# Redesigning a minibinder against a HicB-like antitoxin

The target is a HicB-like antitoxin domain protein from Pseudomonadota, of the kind found in bacterial toxin-antitoxin systems.

Target sequence: MGSEGELTLRYLALIHKADDSPYGISFPDFPGCISTGETIDEAIEQGTEALALHAEGLLEDGDSLPGPRSFEDVSRDPVFAESCYRAQLAWVPLILEQDVAEHIQVTIDGGLLTAIDEEVRRLGTTRSSFLARAARHELRAT

The binder is a 67-residue miniprotein with two helices.

Starting sequence: RLRRSERRLERLEFQKRQFQKEFKHYEKKKEKHEKDDDDDDEDLKEAEKIFEYYLKQFLIFLERFFN

A model of the two together, with the target as the first chain:
Amino acid sequence: MGSEGELTLRYLALIHKADDSPYGISFPDFPGCISTGETIDEAIEQGTEALALHAEGLLEDGDSLPGPRSFEDVSRDPVFAESCYRAQLAWVPLILEQDVAEHIQVTIDGGLLTAIDEEVRRLGTTRSSFLARAARHELRAT
Amino acid sequence: RLRRSERRLERLEFQKRQFQKEFKHYEKKKEKHEKDDDDDDEDLKEAEKIFEYYLKQFLIFLERFFN
């Protein structure tokens, strides 16, 4: 039962910060894929979006996705070796949007749903957007 | 849902915005260092190394994007 149970690839991210700079995040397996954030959590959130956009572009161009490399392999790559020394590391899941949205049914505590609806209205967004963002955040935390 | 060309432009704009954040911060740090001679030169060298790395990554992106 395990051959198709793991659907999420995780890629090494390098996170850099000088004293009062924002955090920079980059993906050695996707050269040119970068993002920034004012906090590590924001950098990872923005980096997850950058990774998805980059991977989508590769697939749209007919290319295959690179396989995730280990930190040891990346640290031995002359292009990235120096950058790894000063980086904080994160393992970021590749989360691709599907072409077709799927409808699901969920049961949520009424109090929590009320709080979600208040925040959705305040931000001018939708329940679906809110839940998807929250799920992506939770997936990055594991 | 965006068309393919709109998705491609979204990718370019996102990457450009992210790099611009790094660039603006580096400019501010360099300007601050020029005004304060006793500021830490090692901090500026660190910031330059990080900026150069992200500049290199952004140039790689642009080359592939317009290839």
């Amino acid at each position: 039962m395990g051959s198709e149970g793991e659907l999420t690839l995780r890629y090494l991210a390098l996170i850099h910060k000088a004293d009062d700079s924002p955090y920079g995040i980059s993906f050695p397996d996707f050269p040119g894929c970068i993002s920034t954030g004012e906090t590590i959590d924001e950098a990872i959130e923005q980096g997850t979006e950058a990774l998805a956009l980059h991977a989508e572009g590769l697939l749209e161009d007919g290319d295959s996705l690179p396989g995730p490399r280990s930190f040891e392999d990346v640290s031995r790559d002359p292009v990235f070796a120096e950058s790894c020394y000063r980086a904080q590391l994160a393992w970021v899941p590749l989360i691709l949007e599907q072409d077709v949205a799927e409808h699901i049914q969920v049961t949520i505590d009424g109090g929590l749903l009320t709080a979600i609806d208040e925040e959705v209205r305040r931000l001018g967004t939708t329940r679906s957007s809110f839940l998807a963002r929250a799920a992506r955040h939770e997936l990055r935390a594991t | 849902r965006l068309r393919r060309s709109e998705r491609r432009l979204e990718r370019l704009e996102f990457q450009k915005r992210q790099f611009q954040k790094e660039f603006k911060h580096y400019e501010k740090k360099k300007e601050k260092h020029e005004k304060d001679d006793d500021d830490d030169d090692e901090d500026l060298k660190e910031a330059e190394k990080i900026f150069e790395y992200y500049l290199k990554q952004f140039l790689i992106f642009l080359e592939r994007f317009f290839n």

The site on the target includes strands carrying His16, Gly24 to Ser26 and Ile34 to Thr36, their adjoining loops, and a helix running through Glu49, Leu53, His54 and Glu60. The binder's first helix runs from that helix toward the loop at target Asp20, while its second lies across the strands.

No binding has been measured, and every structure and effect described here is a computed prediction. Each mutant is made from the best design so far, called the template, and compared with it.

## R7L and E22P

With R7L and E22P in place, the binder is predicted to hold the target more loosely. In the first helix, binder Arg7 forms salt bridges with target Glu56 and Glu97, whereas leucine only rests against target Glu56 and Glu60. Pro22 keeps the contact with target Thr36, but proline lacks the backbone NH a helix needs. Either cost could explain the result, and the template stays.

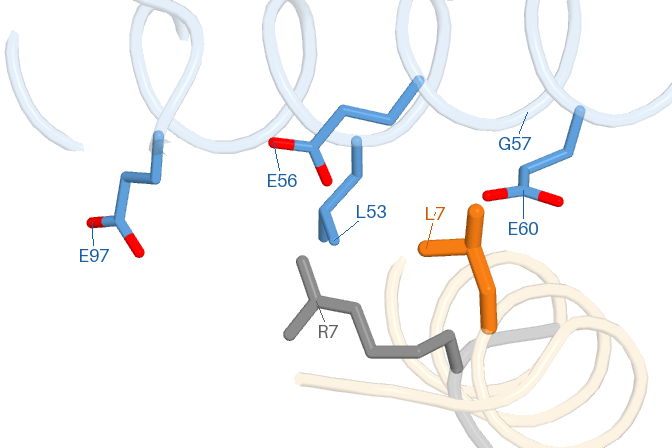
R7L near target Glu56, Glu60 and Glu97, with the old side chain gray, the new one orange and target residues blue. Each close-up shows one of several predicted models, with close polar atoms joined by dashes; the text follows the consensus of the predictions, so the two can differ.

## R4K, R11Y and Q18A

The mutant carrying R4K, R11Y and Q18A is the stronger predicted binder. Binder Arg11 touches only target Leu53, while tyrosine spreads over target Ala50, Leu53 and His54 and hydrogen-bonds to the histidine. Lys4 gives up the salt bridge to target Asp61, and Ala18 the hydrogen bonds to target Ser35 and Thr36. The ring's broader packing plausibly outweighs these losses, though no swap is tested alone. All three enter the template.

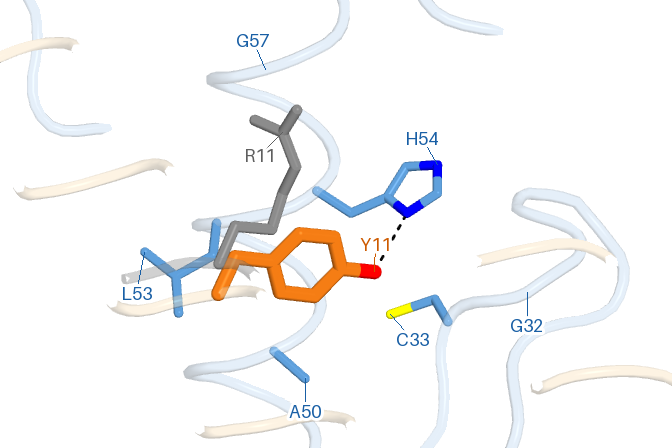
R11Y beside target Ala50, Leu53 and His54.

## E22Y and R64L

By the model's reckoning, the E22Y and R64L mutant binds about as well as the template. Binder Tyr22 adds hydrogen bonds to the backbone of target His16, Pro22 and Gly24. In the second helix, Leu64 loses arginine's salt bridge to target Asp61 and its packing on target Leu58. Gain and loss may cancel, and neither swap is kept.

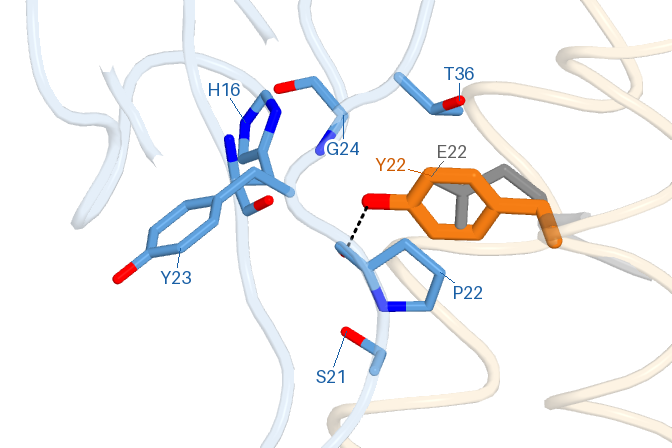
E22Y near target His16, Pro22, Gly24 and Thr36.

## E10I, Q15R and E46N

Relative to the template, E10I, Q15R and E46N give a poorer predicted binder. Ile10 removes a like charge near target Glu49 but also leaves target Leu53, and Asn46 drops a salt bridge to target Arg86. Arg15 hydrogen-bonds to target His54, while binder Tyr11 loses its hold on that residue. This suggests that the long arginine displaces a useful contact. The template stands.

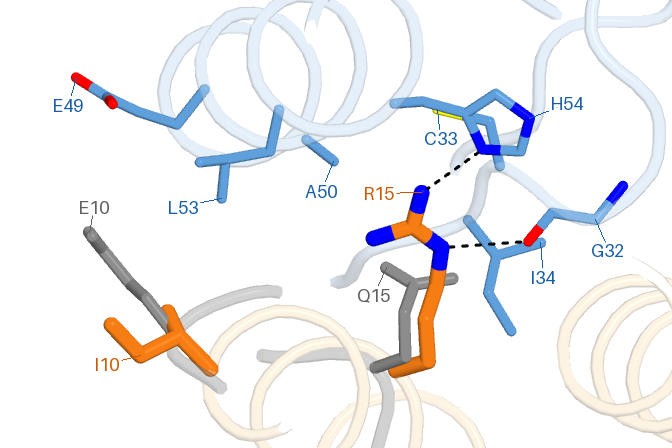
Q15R and E10I near target Gly32, Glu49, Leu53 and His54.

## R1K, Y11L and D43K

Once R1K, Y11L and D43K are introduced, predicted binding is much as before. Binder position 1 makes no stable contact, and Lys43 only grazes target Asp19. Leu11 still packs against target Leu53 and His54, and binder Gln15 takes over the hydrogen bond to the histidine. Hydrophobic packing at position 11 thus appears adequate without tyrosine's hydroxyl. The template is unchanged.

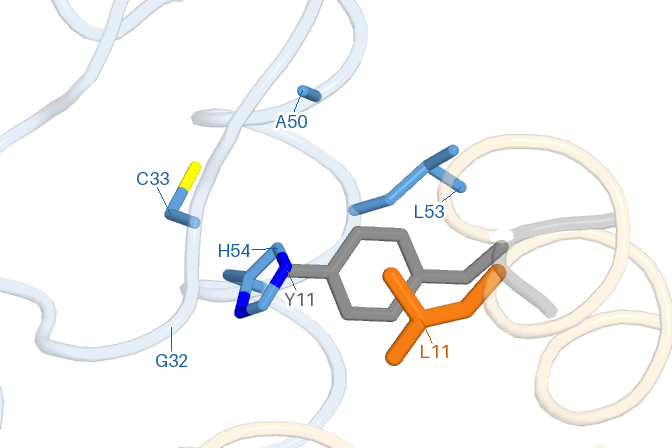
Y11L beside target Leu53 and His54.

## K4V, E46N and I60V

The mutant with K4V, E46N and I60V is predicted to be neither stronger nor weaker. Binder Val4 leaves target Glu60, while Val60 covers target Pro31 and Gly32 as isoleucine does. Asn46 again forfeits the salt bridge to target Arg86, which makes it an unlikely sole cause of the earlier decline. These swaps are set aside.

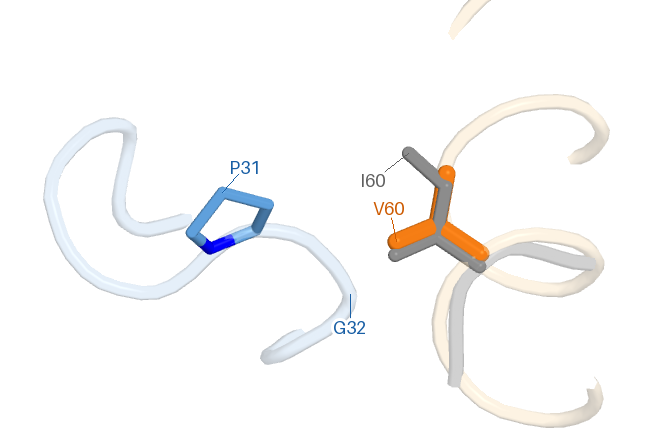
I60V beside target Pro31 and Gly32.

## I50M and Y53K

The model rates the I50M and Y53K mutant a much weaker binder. In the second helix, Tyr53 lies against target His16, Ser26 and Ser83 and hydrogen-bonds to Ser26. Lysine offers only a hydrogen bond to His16. Met50 loses target Ala18, and binder Tyr54 disengages from target His16. A flexible, charged chain is probably a poor substitute for a ring on this patch, and the mutant is discarded.

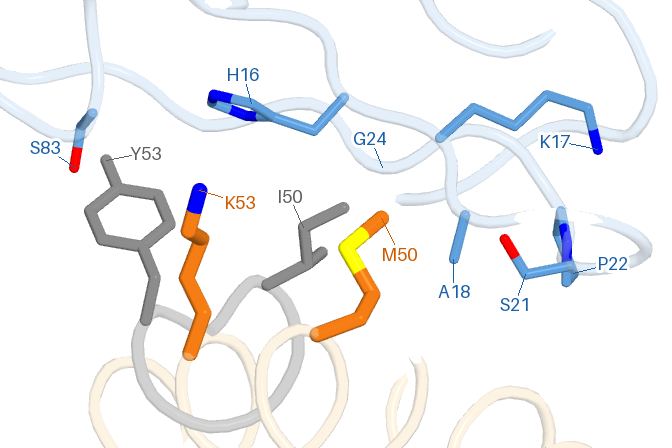
Y53K and I50M near target His16, Ala18 and Ser83.

## R3M, Y54F and F58I

Compared with the template, R3M, Y54F and F58I yield an equivalent predicted binder. Binder Phe54 loses tyrosine's hydrogen bonds to target His16 and the backbone of Gly24 and Ile25, yet still packs on target Gly24, Ile25 and Ile34. The ring seems to matter more than its hydroxyl. Ile58 settles against target Ile34, and position 3 has no lasting partner. None is retained.

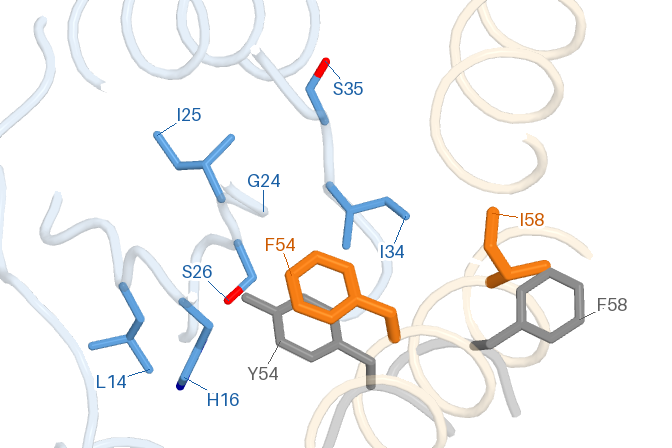
Y54F and F58I near target His16, Gly24, Ile25 and Ile34.

## Y11H and A18I

With Y11H and A18I, the binder is expected to grip the target far more loosely. Binder His11 keeps the hydrogen bond to target His54 but misses target Ala50. Since Leu11 misses it harmlessly, histidine's polarity is a likelier cost. Ile18 touches target Ile34, Ser35 and Thr36, while binder Phe14 shifts and Gln15 loses its bond to the target Gly32 backbone. Added bulk at position 18 may disturb the helix's seating. The template stays.

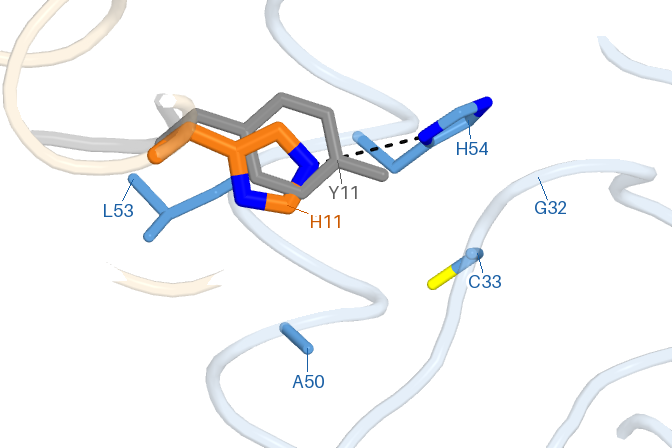
Y11H beside target Ala50, Leu53 and His54.

## E10K and H25F

Built from the template, the E10K and H25F mutant is the stronger binder in prediction. Lysine at binder position 10 turns a repulsion from target Glu49 into a salt bridge and, unlike isoleucine, stays against target Leu53. Phe25 keeps histidine's packing on target Asp20, Ser21 and Pro22 and extends it to target Ala18. Both swaps may contribute, and both are carried forward.

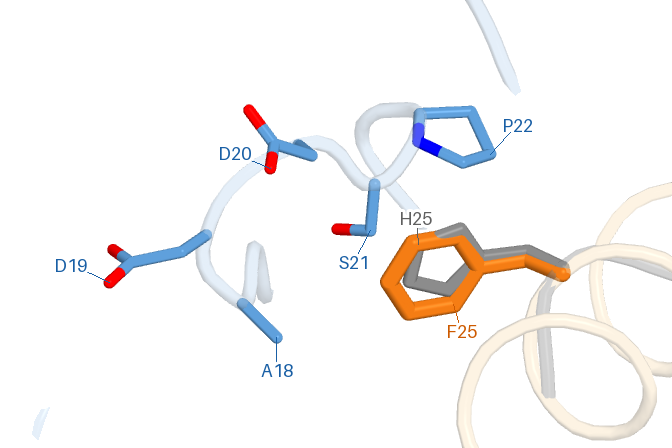
H25F against the target loop from Ala18 to Pro22.

## A18Q and D43E

As modelled, the A18Q and D43E mutant is weaker than the new template. Restoring binder Gln18 recovers hydrogen bonds to target Thr36, but binder Tyr11 loses target Ala50 and Arg7 loses target Leu53 and Glu97. Glu43 also presses a negative charge against target Asp19. Both larger replacements for binder Ala18 have now accompanied declines, hinting that a small residue fits best. Neither swap is kept.

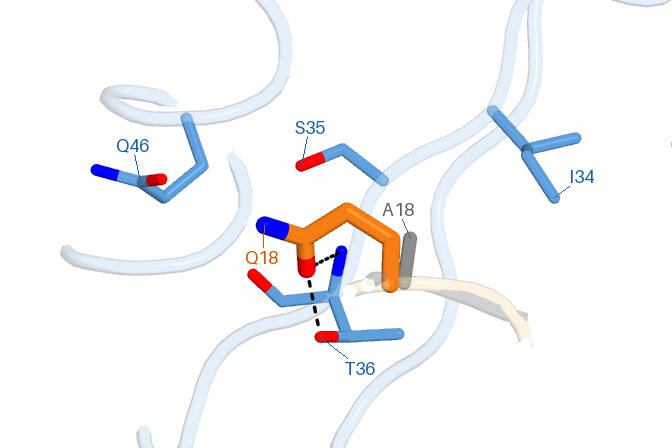
A18Q near target Ile34, Ser35 and Thr36.

## I50F, E52L and R64W

Against the template, I50F, E52L and R64W make a comparable predicted binder. Binder Phe50 adds target Lys17 to its contacts, and position 52 remains unengaged. Trp64 trades the salt bridge to target Asp61 for packing on target His54, Gly57 and Leu58. The larger rings bring no evident gain, so the template stands.

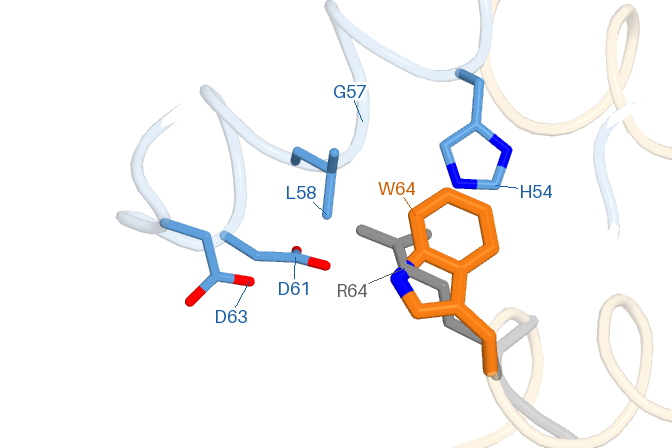
R64W near target His54, Gly57, Leu58 and Asp61.

## K4R, I50M and R64W

After K4R, I50M and R64W, computed binding is essentially unchanged, and so is the template. Binder Arg4 forms a salt bridge with target Glu60, and Trp64 packs as in the previous mutant. Met50 lies against target His16, Lys17 and Ala18. Its tolerance here points to Y53K as the main cause of the steep decline when those two were paired.

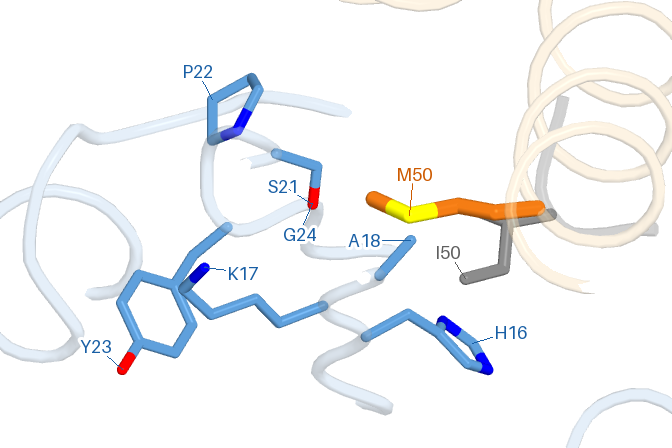
I50M beside target His16, Lys17 and Ala18.

## R3V and Q57E

The mutant bearing R3V and Q57E is expected to bind no better and no worse. Binder position 3 again has no stable partner. In the second helix, Glu57 reproduces glutamine's hydrogen bond to the target Gly32 backbone and its packing on target Ile34, so the added charge seems tolerated. The template is retained.

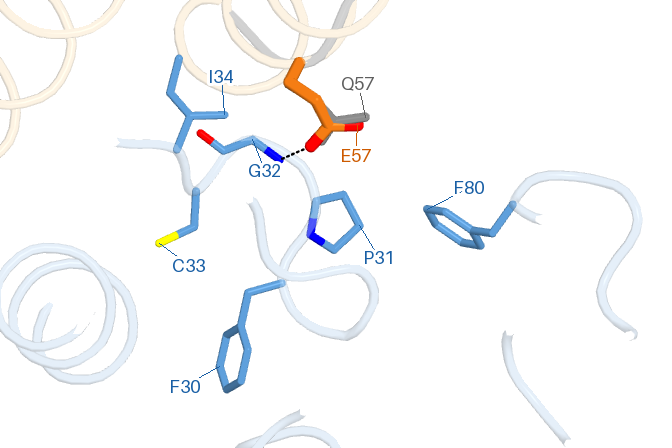
Q57E beside target Gly32 and Ile34.

## F14V, A47F and Y53F

By the model's estimate, the F14V, A47F and Y53F mutant is a weaker binder. Binder Phe14 packs on target Glu49 and Leu53, but the short valine scarcely reaches that helix, and binder Lys10 and Tyr11 lose packing too. Phe53 loses the hydrogen bond to target Ser26 and the contact with His16. Phe47 gains target Ala18. Either thinned patch could be responsible, and the mutant is dropped.

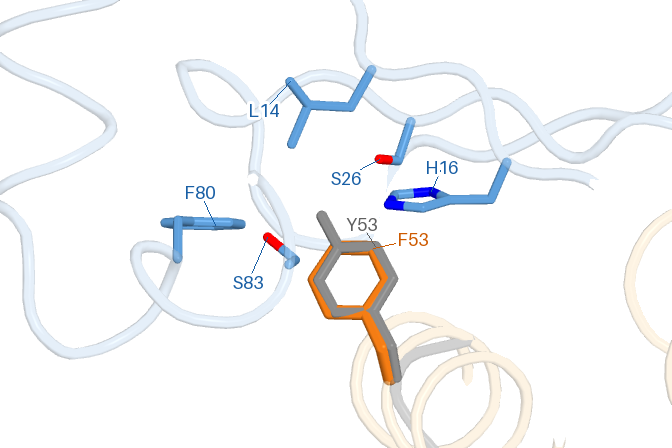
Y53F near target His16, Ser26, Phe80 and Ser83.

## D43R and K56L

Relative to the template, D43R and K56L leave predicted binding level. Binder Arg43 replaces a repulsion from target Asp19 with a salt bridge, while Leu56 loses only a glancing contact with target Val79. Binder Arg64 also lets go of target Leu58 and Asp61. Neither positive residue tried at position 43 accompanies a gain, so this charge pair may count for little. The template stays.

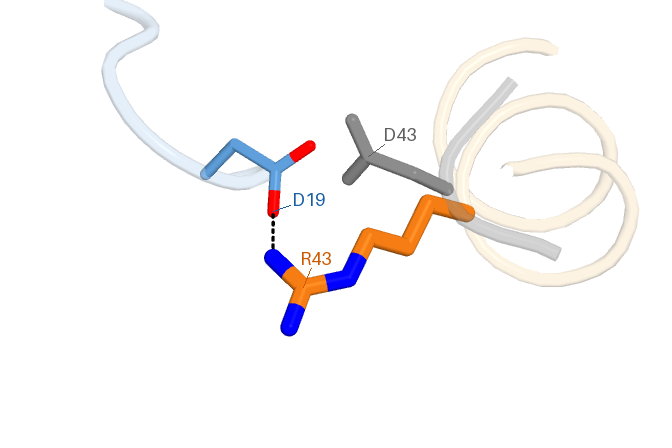
D43R beside target Asp19.

## F14M, E22I and Y54F

Once F14M, E22I and Y54F are adopted, the binder is predicted to hold the target more tightly. Binder Met14, longer than valine, reaches target Glu49 and Ala50. Ile22 puts a nonpolar side chain against target Thr36, and Phe54 packs on target His16, Gly24, Ile25 and Ile34. Binder Lys29 also engages target Asp19 and Asp20. Y54F appeared earlier without benefit, so the gain may come from the other swaps or the combination. All three join the template.

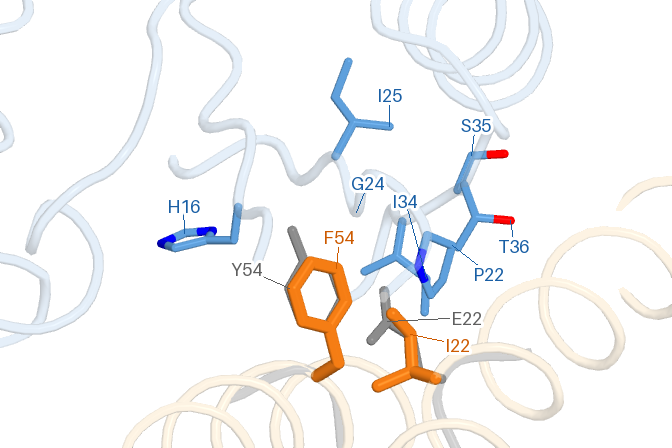
Y54F and E22I near target His16, Gly24, Ile34 and Thr36.

## E46Q, F54P and I60W

The mutant with E46Q, F54P and I60W is by far the weaker predicted binder. Binder Pro54 abandons the ring's packing, retains only a faint touch on target Ile34 and probably distorts the second helix. Neighboring Tyr53 loses target His16. Gln46 slips off target Ala18, and Trp60 exchanges target Gly32 for Val79 and Phe80. Proline is the likeliest cause, and the template stands.

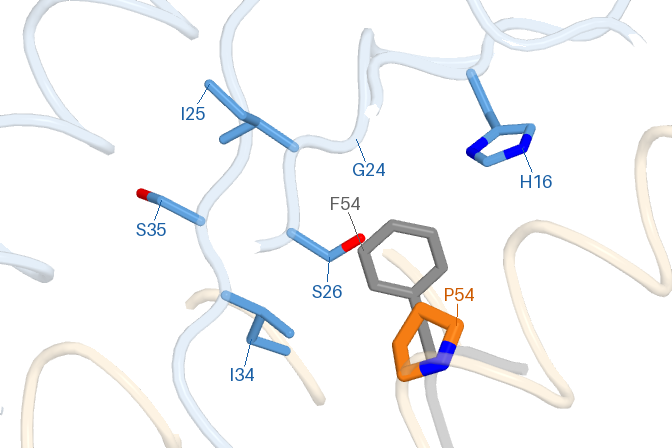
F54P near target His16, Gly24, Ile25 and Ile34.

## The final design and what the target favors

The best design carries R4K, E10K, R11Y, F14M, Q18A, E22I, H25F and Y54F. It is predicted to bind far better than the starting design, with a confidently modelled interface.

Final sequence: RLRKSERRLKYLEMQKRAFQKIFKFYEKKKEKHEKDDDDDDEDLKEAEKIFEYFLKQFLIFLERFFN

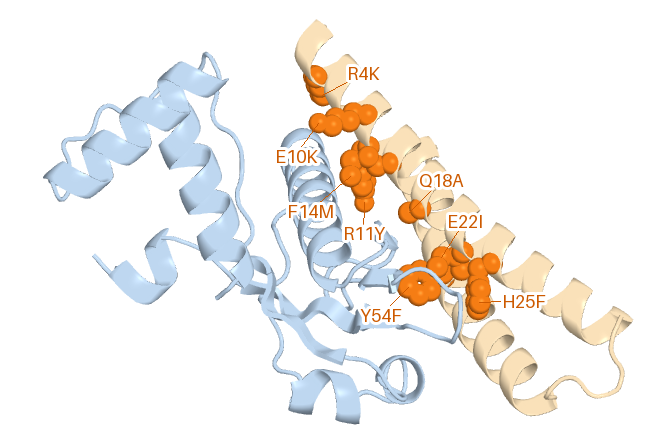
The final complex, with the target pale blue, the binder pale orange and side chains that differ from the start as orange spheres.

On the binder's first helix, the predictions favor positive residues at positions 7 and 10, facing target Glu56, Glu97 and Glu49. They favor tyrosine or leucine at 11 and a long hydrophobic residue at 14, covering the target helix around Ala50 and Leu53. Glutamine at 15, alanine at 18, isoleucine at 22 and phenylalanine at 25 continue the interface toward target Pro22.

On the second helix, they favor tyrosine at 53 and an aromatic ring at 54, over the target strands around His16, Ser26 and Ile34. Binder position 50 accepts several hydrophobic residues, while 4, 43 and 64 appear permissive.

Because the swaps come in groups, the cautions are inferences. The predictions argue against proline within either helix, lysine at binder position 53, histidine at 11, valine at 14, arginine at 15 and extra bulk at 18. Overall, they favor close hydrophobic packing flanked by complementary charge, and an added hydrogen bond does not reliably bring a gain.